Target, a FAD synthase middle domain-containing protein from a Chloroflexota bacterium (possibly a single domain of it): MYDYLEKGQVVHSSSFDIMVGESFFAKELEQIQNKFLDVDIGSYPFSRDEKYGATLVIRSTNEKNLGVCENLVKQMISETNHE

Starting design, a 63-residue minibinder: MKYKGVRIYAPKDPSVTEEDLTDENYVGMELFNPNASDDTIRRIAEEFAEEQGAKKYYVVFLN

The site centred on a target strand running from D40 to P45. Beside it lay a helical face (E22, A26, L29, E30, Q33, N34), a loop from F36 to V39, and the strand residues Y4, E6 and R59. The binder's second strand paired with the central target strand, with backbone hydrogen bonds from binder M29 to target S43 and from binder L31 to target I41. All structures and outcomes here were computed, and none was tested experimentally.

## Mutant 1: L31F

Following L31F, predicted binding was essentially unaltered. Like the leucine, the phenylalanine lay against target L29, E30 and Q33 and kept the backbone pairing with I41, although it no longer packed against I41. This helical face seemed to accept a larger hydrophobic group without rewarding it. The starting design remained the running best.

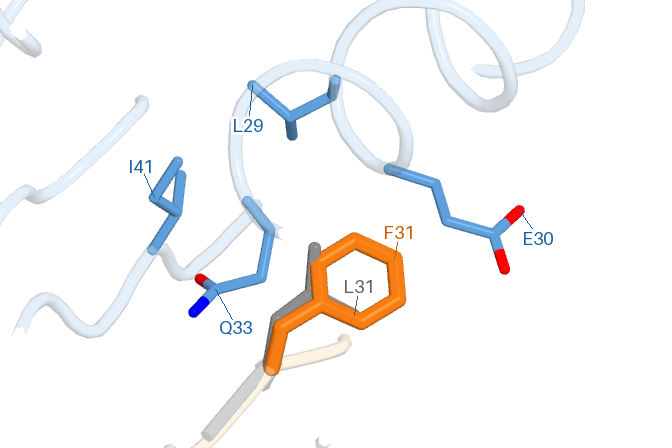
L31F, with the old side chain in gray, the new one in orange, and target L29, E30, Q33 and I41 in blue. Throughout, dashed lines are the polar contacts of just the one model drawn; a bond that most other predictions lack is treated as absent in the text.

## Mutant 2: E30K

For E30K, the predicted outcome was a large loss of affinity. Binder E30, on the pairing strand, had rested against target Y44 and hydrogen-bonded to it. With lysine, the binder could not be placed reliably. Losing a hydrogen-bond acceptor and reversing the charge were both plausible causes, and the glutamate stayed.

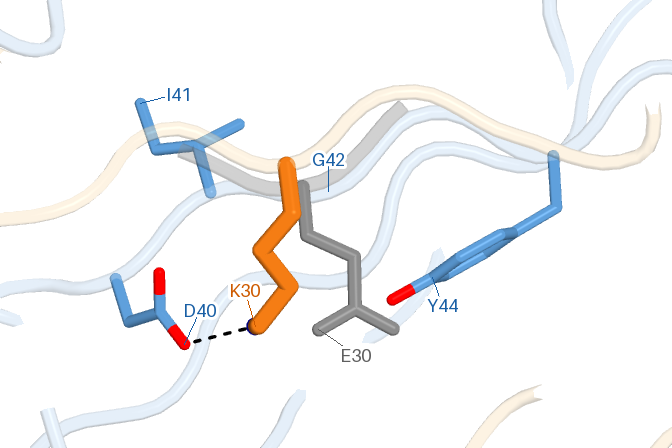
E30K beside target D40, I41, G42 and Y44.

## Mutant 3: G28S

As for G28S, the binder was predicted to bind far worse, and it had no well-defined position on the target. The glycine, in the pairing strand, had only grazed target S43, Y44 and P45. Even a small side chain may have crowded that spot, or the backbone may have needed glycine's flexibility. The substitution was dropped.

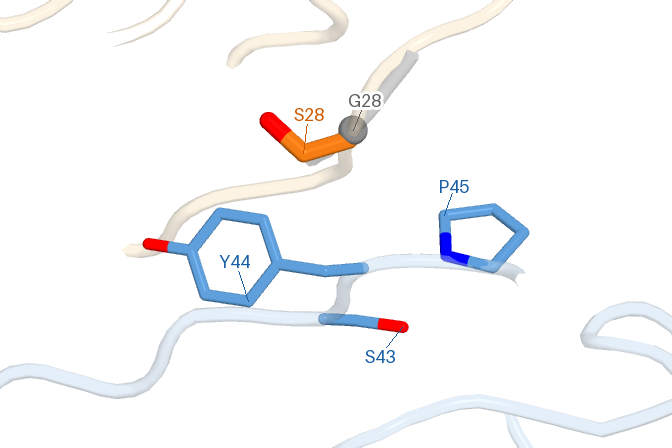
G28S overlaid on the earlier pose, near target S43, Y44 and P45.

## Mutant 4: Y26M and F32Y

Following Y26M and F32Y, predicted binding was greatly reduced. Binder Y26, in a loop, had hydrogen-bonded to target E22 and leaned on E22 and P45, while F32 on the pairing strand had covered target D40. The mutant gave no dependable complex, so the cost of removing one ring could not be separated from that of adding a hydroxyl to the other. Neither substitution was kept.

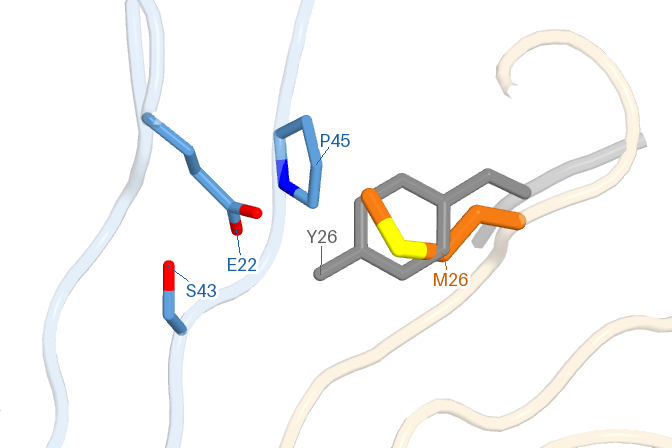
Y26M overlaid on the earlier pose, near target E22, S43 and P45.

## Mutant 5: N33L

For N33L, the prediction was a large loss of affinity. Binder N33, in the loop after the pairing strand, had touched target L37 and hydrogen-bonded to D40 through both backbone and side chain. Leucine left the binding mode unresolved, probably because its side chain offered the carboxylate no polar partner. The running best was unchanged.

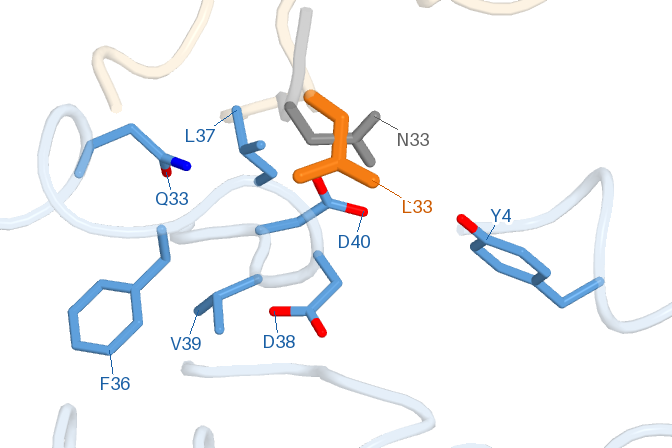
N33L overlaid on the earlier pose, near target Y4, Q33 and F36 through D40.

## Mutant 6: D38E

As for D38E, the binder was expected to bind about as well as before. Neither acid at this position in the binder's first helix made lasting contact with the target. A backbone hydrogen bond appeared between binder Y3 and target N34 without evident benefit, and the aspartate was retained.

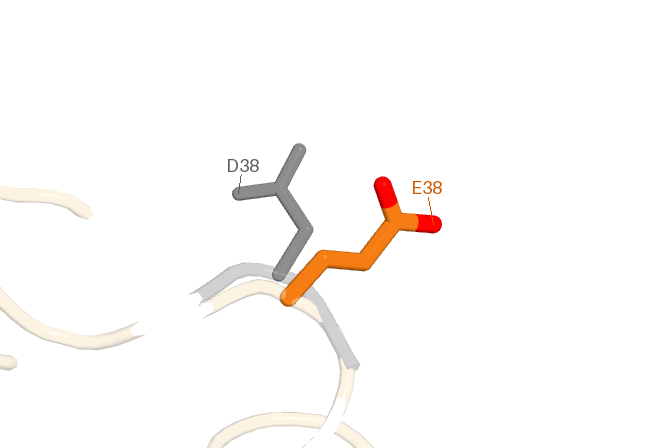
Binder substitution D38E, with no target residue close enough to draw.

## Mutant 7: F32W

Following F32W, predicted binding was reduced. The phenylalanine had lain against target D40, whereas the tryptophan mutant could not be positioned with confidence. The larger indole may have fitted poorly beside the paired strands. Intolerance of extra bulk would also be consistent with mutant 4, though F32Y was not isolated there. F32 stayed.

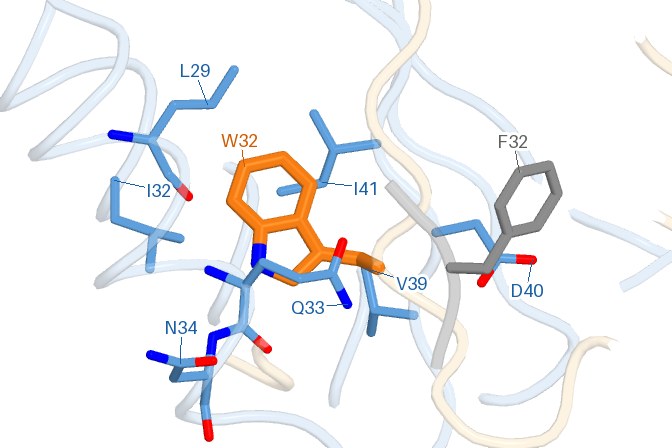
F32W overlaid on the earlier pose, among target residues including L29, Q33, V39, D40 and I41.

## Mutant 8: Y3K and N33R

For Y3K with N33R, the predicted outcome was a gain of affinity. In a binder loop, Y3 had hydrogen-bonded to target E30 and spread over E30, Q33 and N34. Lysine touched only E30 of these, but formed a salt bridge with it. Binder R33 kept the backbone hydrogen bond to target D40, replaced the side-chain hydrogen bond with a salt bridge, and rested on target D38 instead of L37. Binder F32 also gained a backbone hydrogen bond to target Q33.

Positive charge plausibly suited this acidic surface, but neither substitution could be credited alone. Both entered the running best.

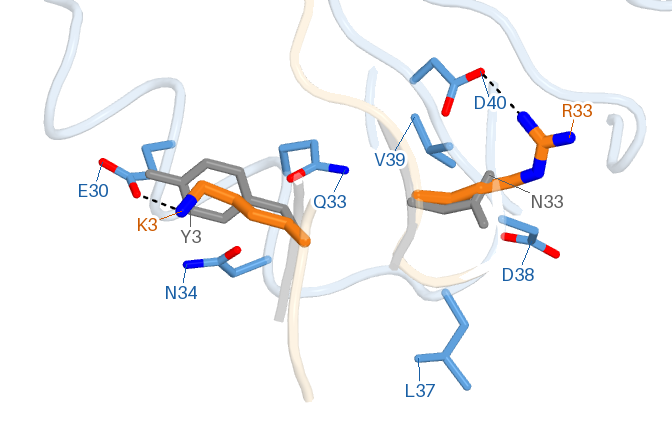
Y3K and N33R with target E30, Q33, N34 and L37 through D40.

## Mutant 9: F48Q

As for F48Q, the binder ended up with better predicted binding. Both side chains reached from the binder's first helix to target Y44. With glutamine, the pairing strand also packed more fully, binder V27 against target Y44 and M29 against target S43. A slimmer, more flexible side chain may have let the strand settle closer. Q48 was carried forward.

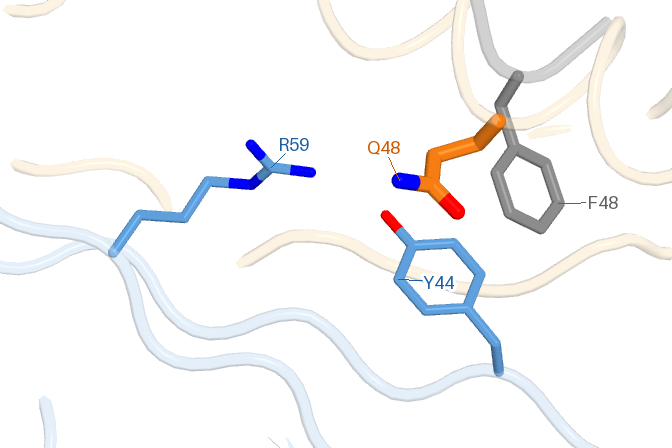
F48Q beside target Y44 and R59.

## Mutant 10: E30D and Q48F

Following E30D and Q48F, modelled binding was reduced. Binder D30 preserved the glutamate's contacts with target G42 and Y44 and added a salt bridge to R59, and F48 still met target Y44. However, the packing just gained by binder V27 and M29 disappeared, as did that of P34 on target L37. Undoing F48Q was a likely contributor, while the effect of the shorter acid alone remained unknown. Both were discarded.

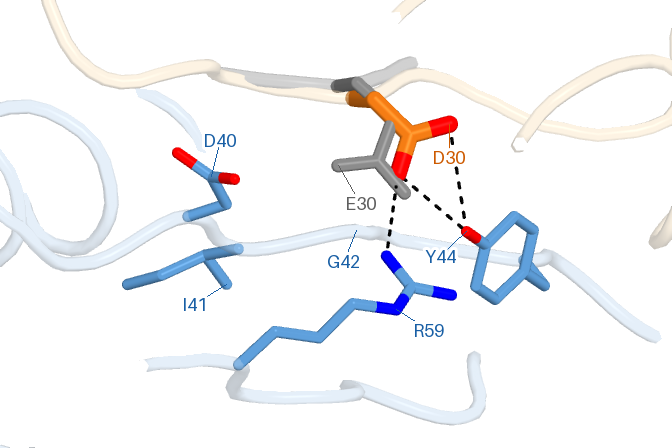
E30D beside target D40, I41, G42, Y44 and R59.

## Mutant 11: Y26D and L31Q

For Y26D with L31Q, the prediction was little change in affinity. Binder D26 lost the tyrosine's hold on target E22 and P45. Q31 gave up target L29 and E30 but kept Q33 and the backbone pairing with I41. Meanwhile, binder K3 reached target L37 and the backbone of Q33 and F36. Those contacts may have compensated, or the lost ones may have mattered little. The running best stood.

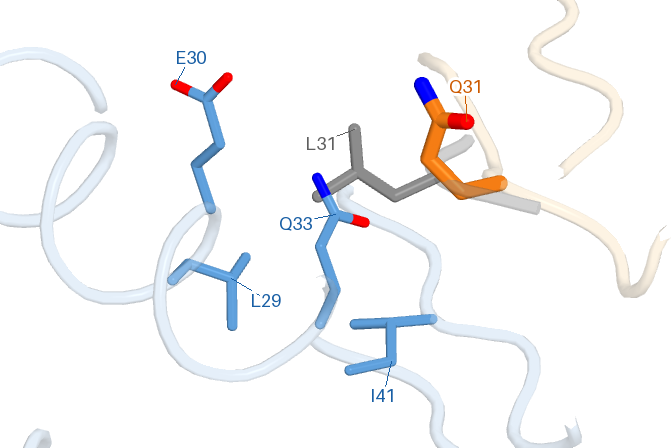
L31Q beside target L29, E30, Q33 and I41.

## Mutant 12: R7Q

As for R7Q, predicted binding stayed about where it was. R7, on the binder's first strand, had formed a salt bridge with target E22 in the starting design but only brushed it in the running best. Glutamine made no stable contact, and there was apparently little left to lose. R7 was kept.

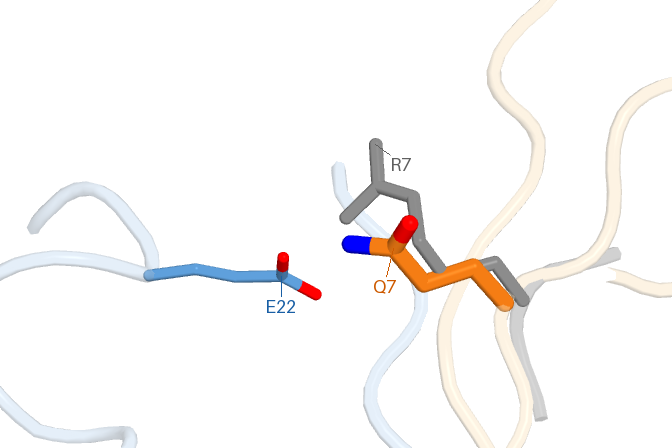
R7Q near target E22.

## Mutant 13: K3F

Following K3F, predicted binding was enhanced. Phenylalanine gave up the salt bridge to target E30 and instead lay across E30, Q33 and N34, much as the original tyrosine had. Binder M1 came to rest on target L37, while F32 lost its backbone hydrogen bond to target Q33. Covering the helix appeared to be worth more than pairing charges there, which hinted that N33R had driven the gain in mutant 8. This mutant became the running best.

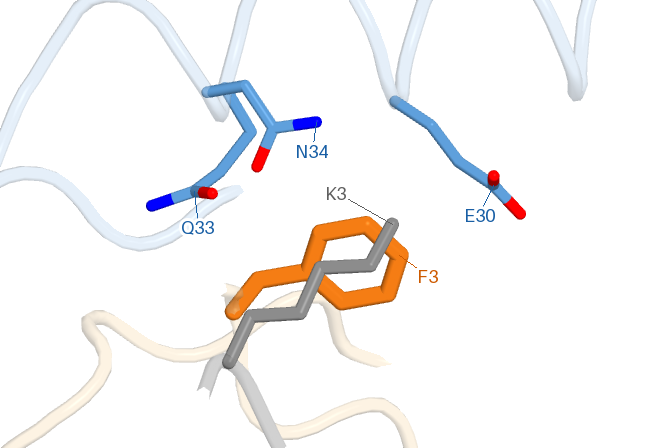
K3F beside target E30, Q33 and N34.

## Mutant 14: T40N

For T40N, the computed outcome was no appreciable change in affinity. From the binder's first helix, threonine and asparagine each hydrogen-bonded to target E6, so either small donor seemed adequate. T40 remained.

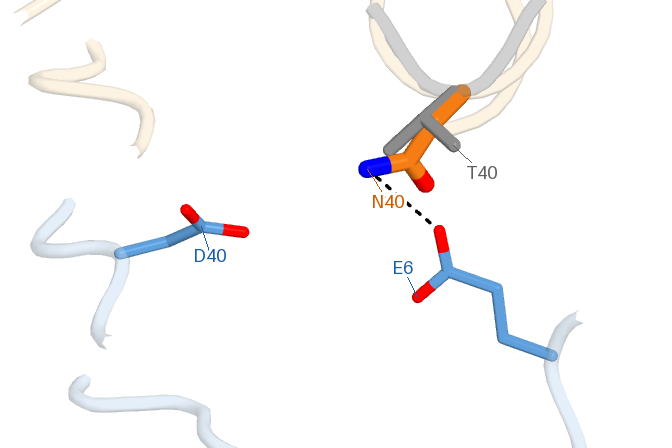
T40N near target E6 and D40.

## Mutant 15: F3M

As for F3M, the binder was predicted to bind about as well as the running best. Methionine still covered target E30 and Q33, although it missed N34 and binder M1 left target L37. A sizeable nonpolar side chain apparently sufficed without a ring. F3 was retained.

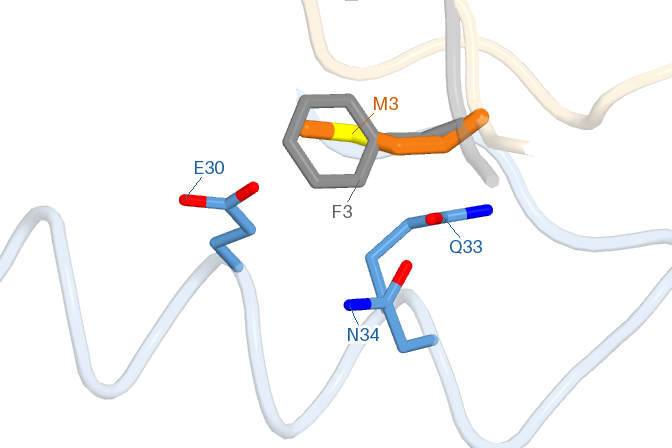
F3M beside target E30, Q33 and N34.

## Mutant 16: D38E

Following D38E, now on the updated running best, predicted binding was again essentially unaltered. Neither side chain at this helix position engaged the target steadily, and the substitution was not adopted.

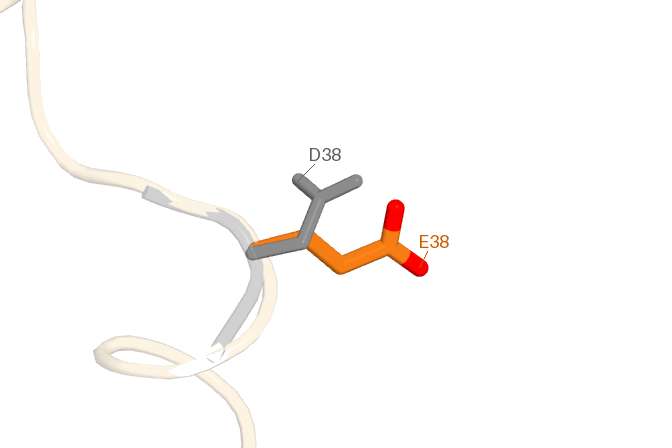
Binder substitution D38E, with no target residue near enough to show.

## The final design

The overall best was mutant 13, which differed from the start by Y3F, N33R and F48Q. It was predicted to bind far better than the starting design, with a confidently modelled interface.

Final sequence: MKFKGVRIYAPKDPSVTEEDLTDENYVGMELFRPNASDDTIRRIAEEQAEEQGAKKYYVVFLN

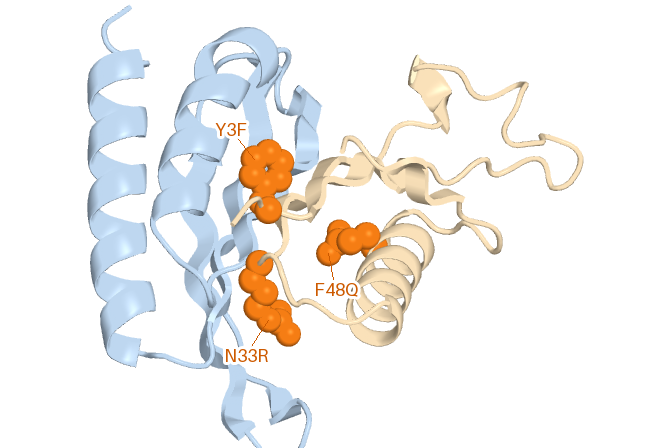
The final complex, with the target in pale blue, the binder in pale orange and the side chains changed from the start as orange spheres.

## What the target wanted from a binder

The predictions favored a binder strand paired with target I41 and S43 through the backbone of L31 and M29. Along it, they favored glycine at 28, glutamate at 30 (which met target G42, Y44 and R59 in the final design) and phenylalanine at 32 over target D40. Side-chain identity seemed less critical at 31, where every variant kept the backbone pairing.

Around that strand, the preferred binder residues were a large nonpolar one at 3 against the target helix, a hydrogen-bond donor at 33, and glutamine rather than phenylalanine at 48 beside target Y44. In the final design, R33 formed salt bridges with target D40 and E6, and E6 also accepted a small donor from binder position 40. The substitutions at binder 7 and 38 made little difference.

The changes to avoid, by these predictions, were serine at 28, lysine at 30, tryptophan at 32 and leucine at 33, along with the pairs Y26M with F32Y and E30D with Q48F.